# An antibody Fv against a MYM-type domain

The binder covers a surface of strands and adjoining loops on a MYM-type domain-containing protein from Haloferacaceae. This surface is rich in arginine, with aromatic and aliphatic side chains among the charges. All structures and outcomes here are model predictions, not experimental measurements.

Target sequence: MPLSEYTGQSPLGNEDATVVRVVPHRLWQPGQTRTEACTNCGEELVLSEEHLLVVLEERGTRTRRYFSEESCIRAWLGEEKQD

Starting Fv: VH: QVQLPESGPRLVKPSETLSLTCSVSGESINSSNDEWTWIRQHPGKGLEWIGNIDYTGVTYYSPSLKTRLTISIDTSKNQFYLRLNSATAADTAVYYCAREREYATEKHPSVLIIDVWGQGTTVTVSS VL: DIVMTQSPLSLPVTPGEPASISCRSSQSVVNIDGVTYLDWYLQKPGQSPQLLIYLVSNRFSGVPDRFSGSGSGTYFTLKISRVEAEDVGVYYCMQGLRIPYTFGQGTKVEIK

The predicted pose of the binder on its target:
Amino acid sequence: MPLSEYTGQSPLGNEDATVVRVVPHRLWQPGQTRTEACTNCGEELVLSEEHLLVVLEERGTRTRRYFSEESCIRAWLGEEKQD
Amino acid sequence: QVQLPESGPRLVKPSETLSLTCSVSGESINSSNDEWTWIRQHPGKGLEWIGNIDYTGVTYYSPSLKTRLTISIDTSKNQFYLRLNSATAADTAVYYCAREREYATEKHPSVLIIDVWGQGTTVTVSS
Amino acid sequence: DIVMTQSPLSLPVTPGEPASISCRSSQSVVNIDGVTYLDWYLQKPGQSPQLLIYLVSNRFSGVPDRFSGSGSGTYFTLKISRVEAEDVGVYYCMQGLRIPYTFGQGTKVEIK
């Protein structure tokens, strides 16, 4: 499944932001367990476990967003809503 | 333990292409936690960020250099590269490769920070 | 481009005394997420730059606690509470918010 399909798309309601990259991701750091909420659904993600990273660019600034699964990315971009 | 030796010609003639290689050792560059960066230091002056590349090949370039600049990556060789066309004396500098590594703590969200630098290589552009 | 301006450019110090370096940005280096992308580097004589402090005030691993950073918006300070001989070198601030990332012109710290 090519995650590169999302490159160049914009989040629903924010045409100034552009997806630069979508990749499988995890972040392991000694002595730290970090969690984040999925950008779309709010599910708690343990960053040391595999998840999806979306890098956005907006006005020369890059930001990183985390997603639990690919369907959450599609919903966030304004594609077909999942169940 | 990560090391980032730079290599390439030390003397470049004006109008020729400046080409450098960064050979990453001690870790794989095939990682979503890192971006790979070129920075240069002009004689008697400060540091200038040139651009970076991630393991998928996505690049960001300094606008002042963009028209002459190519950064590329070869994950199978664990290397990334700098190519700067049409060199002039203004390109004389010490060139560093560097790692931008992802950090996140309870105090801040995930950010990329330049945390490891190569030893630097001097390139002189002179006739 | 965001211009980073350091003061002073030359800072002779006596070992054991405090030192302070300021860095001012031409525009805010605070992202929409509230994070301030201001880092400090030290380049010791004959060496590559090394990270000291990231995101204004976070001390990088292995950096002595005599180094501290503070500031907000467009004005930032690096402090050394008691300067030691190994602290000599050129200190740079950098903004990492907007491409191109930009450095201050450097502050040379040397023993007087």
């Amino acid at each position: 499944m090519p995650l590169s399909e999302y490159t160049g798309q914009s989040p629903l309601g924010n045409e100034d932001a552009t997806v630069v990259r979508v990749v499988p991701h995890r972040l392991w750091q000694p002595g730290q367990t970090r969690t984040e909420a999925c950008t779309n659904c709010g599910e708690e993600l343990v960053l040391s476990e595999e998840h999806l990273l979306v890098v956005l660019e907006e006005r020369g600034t890059r930001t990183r967003r985390y997603f639990s699964e690919e369907s959450c990315i599609r919903a966030w971009l304004g594609e077909e809503k999942q169940d | 333990q990560v090391q980032l030796p730079e290599s390439g010609p030390r003397l470049v003639k004006p109008s020729e292409t400046l080409s450098l290689t960064c050979s990453v050792s001690g870790e794989s560059i095939n990682s979503s936690n890192d971006e790979w960066t070129w920075i240069r230091q002009h004689p008697g002056k400060g540091l200038e960020w040139i651009g970076n590349i991630d393991y998928t090949g996505v690049t960001y370039y300094s606008p002042s250099l963009k028209t002459r600049l190519t950064i590329s990556i070869d994950t199978s060789k664990n290397q990334f590269y700098l190519r700067l066309n049409s060199a002039t004396a203004a390109d004389t500098a010490v060139y560093y490769c560097a790692r931008e590594r992802e950090y996140a703590t309870e105090k801040h969200p995930s950010v990329l920070i330049i945390d490891v630098w190569g030893q630097g290589t001097t390139v002189t552009v002179s006739s | 481009d965001i211009v980073m301006t350091q003061s002073p450019l030359s800072l002779p110090v006596t070992p054991g005394e405090p030192a302070s370096i300021s860095c001012r940005s031409s525009q805010s280096v605070v992202n929409i997420d509230g994070v301030t992308y201001l880092d400090w580097y030290l380049q010791k004589p004959g060496q590559s730059p090394q990270l000291l402090i990231y995101l204004v005030s976070n001390r990088f691993s292995g950096v002595p606690d005599r180094f501290s950073g503070s500031g907000s918006g467009t004005y930032f300070t690096l402090k050394i509470s008691r300067v030691e001989a190994e602290d000599v070198g050129v200190y740079y601030c950098m903004q990492g918010l907007r491409i191109p990332y930009t450095f201050g012109q450097g502050t040379k710290v040397e023993i007087k």

Residues are numbered sequentially along each chain, not by an antibody numbering scheme. At the start, heavy-chain CDR-H1 and CDR-H2 lie along the target strand bearing Arg21, Val23 and His25, and also reach target Arg62. CDR-H3 meets target Leu27, Arg34, Arg64 and Tyr66, while light-chain CDR-L3 lies against target Arg59 to Arg62. Each variant is built on the best design so far and compared with it.

## The heavy-chain loops on the target's strands

The first variant changes heavy-chain Tyr103 to Leu and Ser110 to Asp, both in CDR-H3. Computed binding goes down sharply. Position 103 only grazes the target with either side chain. Ser110 hydrogen bonds to target Arg64 and Tyr66, whereas Asp merely rests against them, forming no salt bridge. Hydrogen bonds from CDR-H1 to target His25 and Arg64 also disappear. These losses may explain the drop, but the two replacements cannot be separated.

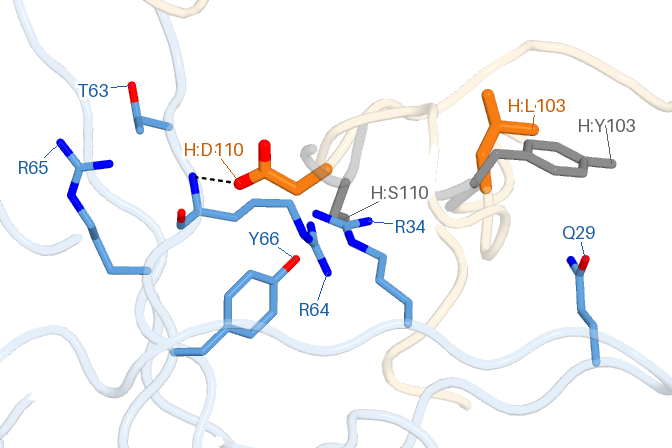
Heavy-chain Tyr103 to Leu and Ser110 to Asp near target Gln29, Arg34, Arg64 and Tyr66, with old side chains gray, new ones orange and target residues blue. The close-ups each come from a single predicted structure, whose polar contacts are dashed; a bond that most other predictions lack is treated as absent in the text.

In CDR-H1, heavy-chain Ser32 to Asn decreases predicted affinity. Ser packs against target His25 and makes a backbone hydrogen bond with Arg64. Asn touches target Val23 and His25 and bonds to the Pro24 backbone instead. Heavy-chain Asn33 loses its bond to target His25, and heavy-chain Tyr55 its contact with target Val23, suggesting that the larger side chain disturbs its neighbors.

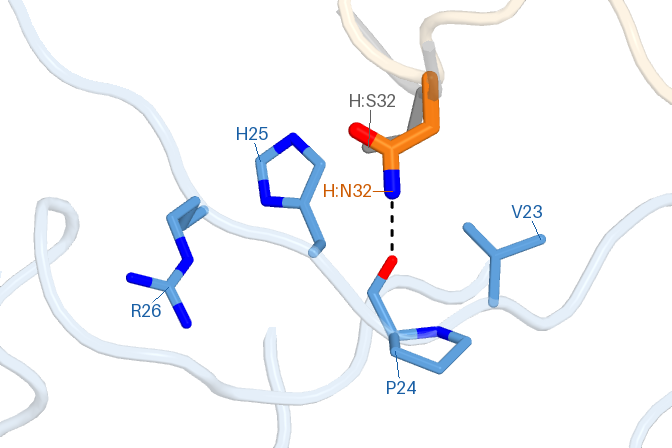
Heavy-chain Ser32 to Asn beside target Val23, Pro24, His25 and Arg26.

Changing heavy-chain Tyr60 to Lys, in CDR-H2, is predicted to destabilize the complex. The ring packs against target Glu57 and Arg62, while Lys keeps only Arg62 and brings a positive charge close to it. That arginine also loses its salt bridge with heavy-chain Glu35 and its hydrogen bond with light-chain Tyr101. Repulsion probably unsettles a residue that both chains hold.

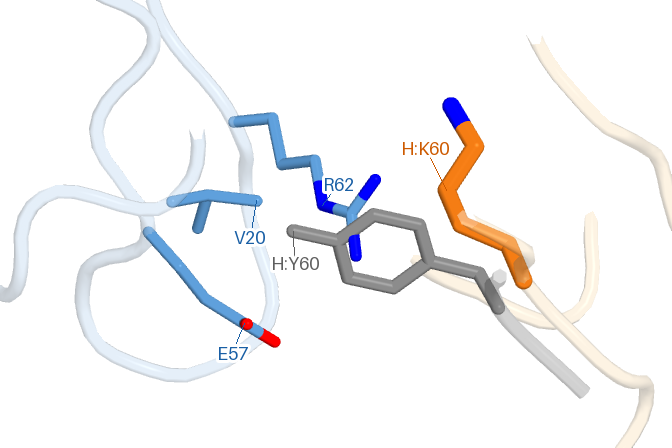
Heavy-chain Tyr60 to Lys with target Val20, Glu57 and Arg62.

The next variant pairs heavy-chain Asp54 to Gly, in CDR-H2, with Glu102 to Tyr, in CDR-H3. The predicted effect is strongly negative. Before the change, Asp54 forms a salt bridge with target Arg21. Glu102 forms one with target Arg64, hydrogen bonds to His25 and Tyr66, and packs against Leu27. The variant cannot be placed reliably on the target, so its contacts are unknown, and either missing carboxylate could contribute.

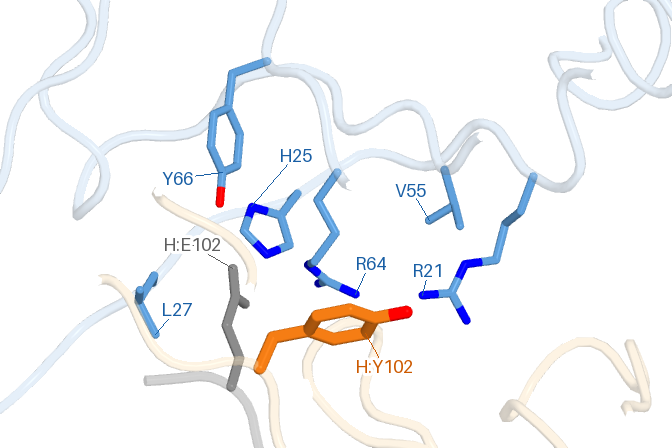
Heavy-chain Glu102 to Tyr, with the variant laid onto the earlier design's pose, near target His25, Leu27, Arg64 and Tyr66.

With heavy-chain Val58 to Ile, in CDR-H2, computed binding stays about level. Val just brushes target Val20, and the longer Ile packs against Val20 and Arg21. Meanwhile heavy-chain Ala104 loses contact with target Arg34. The added packing brings no net benefit, so Val stays.

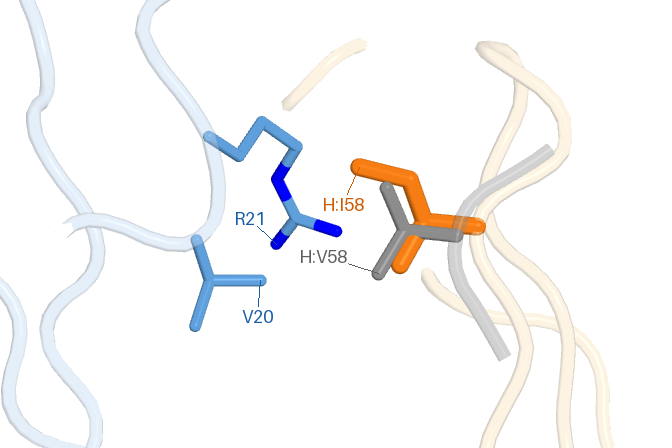
Heavy-chain Val58 to Ile beside target Val20 and Arg21.

Heavy-chain Glu102 to Met, made alone, greatly decreases predicted affinity. No dependable binding pose emerges. Met has roughly the reach of Glu and could suit target Leu27, but it has no charge for Arg64 and is a poor hydrogen bond partner for His25 and Tyr66. Length and hydrophobic contact appear insufficient here.

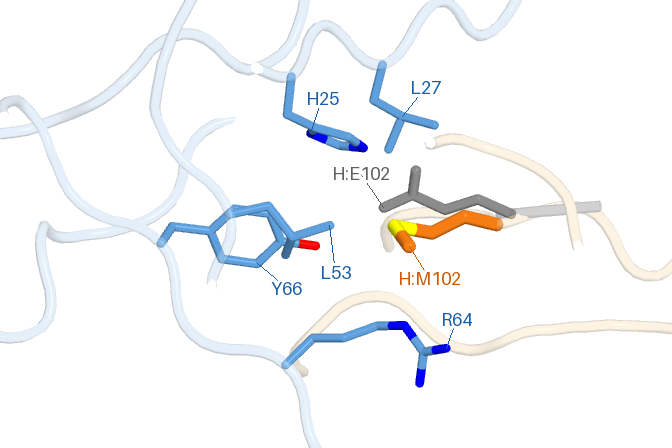
Heavy-chain Glu102 to Met among target His25, Leu27, Leu53, Arg64 and Tyr66.

For heavy-chain Glu102 to His, computed binding goes far down, and the pose is again uncertain. His can form hydrogen bonds, but its ring offers neither the shape of Glu nor a negative charge for target Arg64. Polarity alone does not seem to replace the carboxylate.

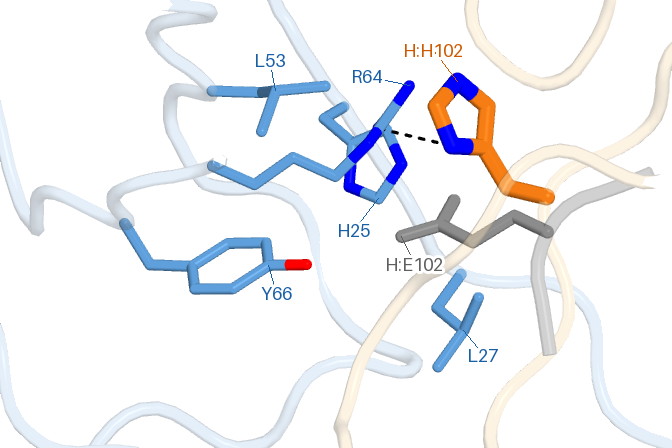
Heavy-chain Glu102 to His among target His25, Leu27, Leu53, Arg64 and Tyr66.

## The light-chain loops and their heavy-chain neighbors

Light-chain Tyr37 to Leu, in CDR-L1, is predicted to stabilize the complex. Neither side chain makes lasting contact with the target. Nearby, however, light-chain Asp33 gains a salt bridge with target Arg65, while heavy-chain Ser110 stops packing against target Tyr66. The effect is probably indirect, with the smaller residue letting CDR-L1 settle differently. This variant becomes the best design so far.

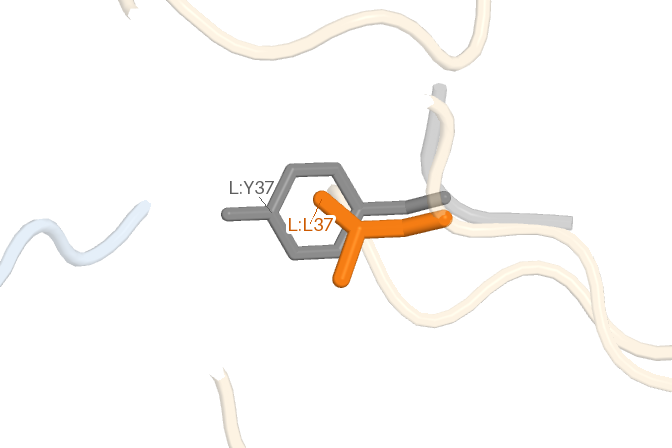
Light-chain Tyr37 to Leu, with no target residue close enough to be drawn.

Combining heavy-chain Leu112 to Met, in CDR-H3, with light-chain Arg98 to Phe, in CDR-L3, leaves predicted affinity essentially unchanged. Met packs against target Arg64, which Leu hardly reaches. Phe keeps the contact with target Thr61 but gives up Arg98's packing on Gly60 and its hydrogen bond to the Arg59 backbone. A gain and a loss may cancel, or both may be minor. Neither replacement is kept.

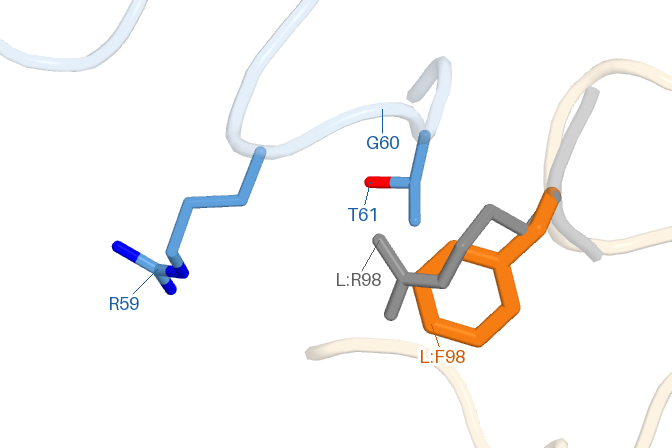
Light-chain Arg98 to Phe beside target Arg59, Gly60 and Thr61.

When heavy-chain Tyr60 to Phe accompanies light-chain Leu97 to Trp, in CDR-L3, computed binding goes up. Phe preserves the ring's contacts with target Glu57 and Arg62 and adds Val20, a suitable neighbor for a nonpolar ring. Trp packs against target Thr61, as Leu does. Elsewhere, light-chain Ile32 gains contact with target Thr63, and heavy-chain Ser32 loses its backbone bond with target Arg64. Better packing is a plausible cause, though neither replacement can be credited alone. Both are carried forward.

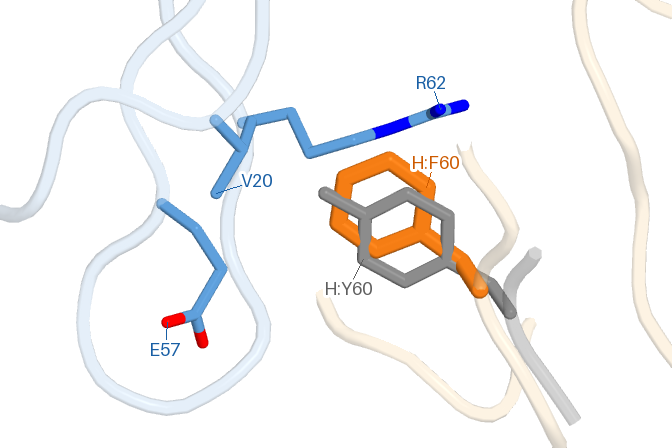
Heavy-chain Tyr60 to Phe with target Val20, Glu57 and Arg62.

## The heavy-chain loops around target Arg34, Arg64 and Tyr66

Heavy-chain Asp54 to Gly together with Ser110 to Asp has a negative predicted effect. Gly gives up the salt bridge with target Arg21 and scarcely touches it. Asp110 trades the serine's hydrogen bond to target Tyr66 for a salt bridge with Arg34, but also sits close to the like-charged Glu36. Either the lost bridge or this repulsion could be responsible, and the return of heavy-chain Ser32's bond with target Arg64 does not compensate.

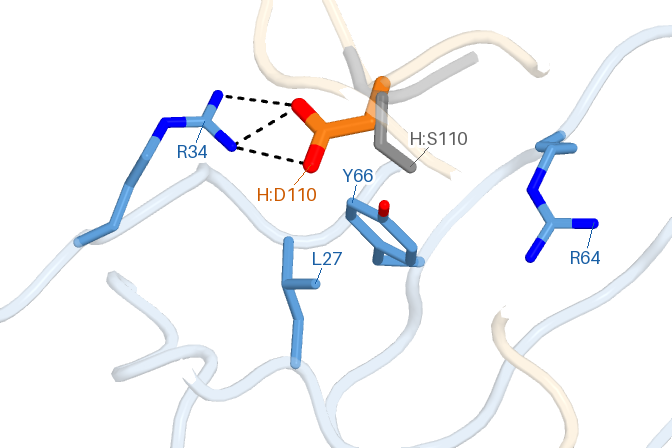
Heavy-chain Ser110 to Asp with target Leu27, Arg34, Arg64 and Tyr66.

Predicted affinity decreases steeply for heavy-chain Val58 to Ile with Glu102 to Asp. Ile packs against target Arg21. Asp retains the salt bridge with target Arg64, the bond to Tyr66 and the packing on Leu27, but loses the bond to His25. Light-chain Ile32 also leaves target Thr63, although heavy-chain Ser32, Asn33 and Glu35 gain contacts. Because Ile58 alone is neutral in an earlier background, the shorter acid is the likelier cause. The site seems to need the reach of Glu as well as its charge, though the contacts only partly explain so large a drop.

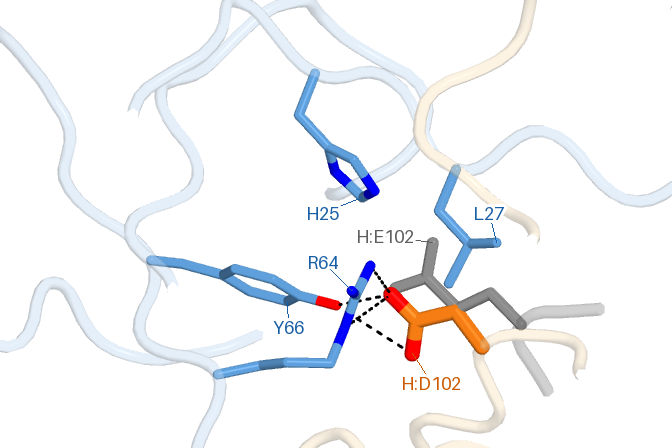
Heavy-chain Glu102 to Asp among target His25, Leu27, Arg64 and Tyr66.

Heavy-chain Ser110 to Pro increases predicted affinity. The hydrogen bond to target Tyr66 gives way to packing against Tyr66 and Leu47. In CDR-H1, heavy-chain Ser32 gains bonds with target His25 and Arg64, and heavy-chain Asn33 with the target Trp28 backbone, while light-chain Ile32 loses target Thr63. A compact nonpolar ring probably suits this patch better than Ser or Asp, and proline may also stiffen CDR-H3. Pro110 joins the best design so far.

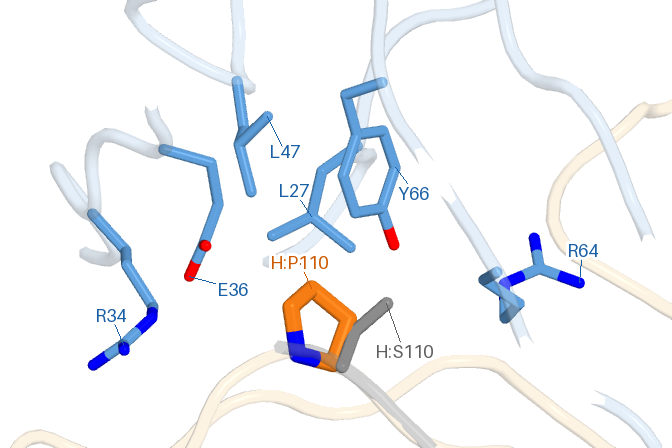
Heavy-chain Ser110 to Pro with target Leu27, Arg34, Glu36, Leu47, Arg64 and Tyr66.

## The target loop from Arg26 to Gln32

The predicted effect of heavy-chain Tyr103 to Ile is neutral. Both side chains only skim target Gln29, so there is little direct contact to lose. Some packing on target Val20 and Arg62 disappears, and light-chain Arg98 nears the like-charged target Arg59, without evident cost. Tyr is retained.

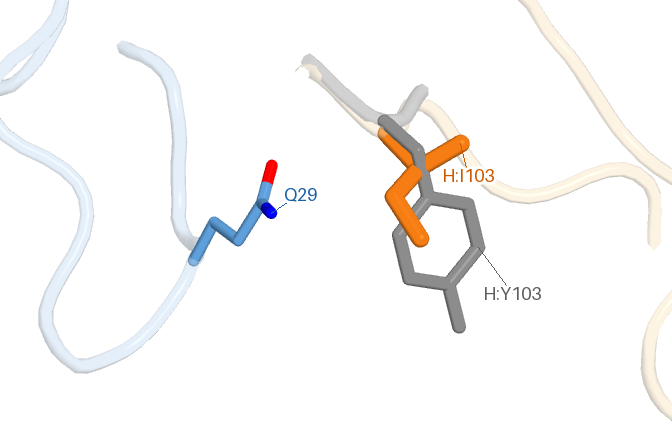
Heavy-chain Tyr103 to Ile near target Gln29.

Heavy-chain Asn33 to Gln, in CDR-H1, makes no clear difference to computed binding. Asn bonds to the backbone of target Arg26 and Trp28 and packs against Trp28, while the longer amide keeps only the Trp28 bond. Heavy-chain Ala104 shifts from target Gln32 to Arg34, and heavy-chain Pro110 adds contacts with target Leu27 and Glu36. These exchanges may balance out, and Asn stays.

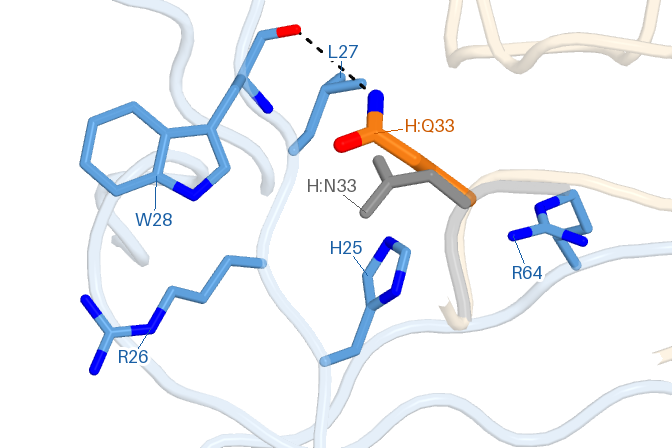
Heavy-chain Asn33 to Gln with target His25, Arg26, Leu27, Trp28 and Arg64.

## What the target wants from a binder

The best design overall carries heavy-chain Tyr60 to Phe and Ser110 to Pro, with light-chain Tyr37 to Leu and Leu97 to Trp. Its computed binding is far above that of the start, and its interface is predicted with confidence.

Final Fv: VH: QVQLPESGPRLVKPSETLSLTCSVSGESINSSNDEWTWIRQHPGKGLEWIGNIDYTGVTFYSPSLKTRLTISIDTSKNQFYLRLNSATAADTAVYYCAREREYATEKHPPVLIIDVWGQGTTVTVSS VL: DIVMTQSPLSLPVTPGEPASISCRSSQSVVNIDGVTLLDWYLQKPGQSPQLLIYLVSNRFSGVPDRFSGSGSGTYFTLKISRVEAEDVGVYYCMQGWRIPYTFGQGTKVEIK

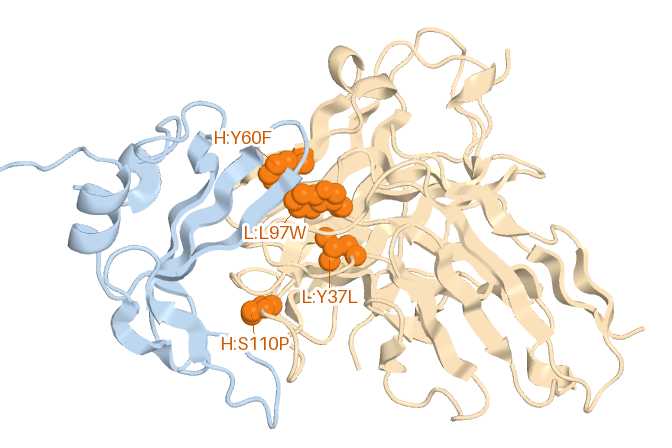
The whole final complex, with the target pale blue, the binder pale orange and side chains that differ from the start as orange spheres.

The predictions favor well-placed acids facing the target's arginines. Heavy-chain Glu102 matters most clearly, joining target His25, Arg64 and Tyr66. Heavy-chain Glu35, Asp54 and Glu100 engage target Arg21 and Arg62, and light-chain Asp33 engages target Arg65, though none of these is tested alone.

Around those charges, the predictions favor a small Ser at heavy-chain 32, an aromatic ring at heavy-chain 60, and Pro at heavy-chain 110 against target Leu47 and Tyr66. Light-chain Leu37 appears to help indirectly, and light-chain Trp97 is favored together with heavy-chain Phe60. Backbone hydrogen bonds from CDR-H3 to target Arg34 and from CDR-L3 to target Gly60 complete the modelled interface. Heavy-chain positions 33, 58 and 103 tolerate Gln, Ile and Ile respectively, without gain.

The predictions argue against replacing or shortening heavy-chain Glu102, putting Asn at heavy-chain 32, or placing a positive charge beside target Arg62. On the weaker evidence of paired replacements, they also disfavor Gly at heavy-chain 54 and Asp at heavy-chain 110.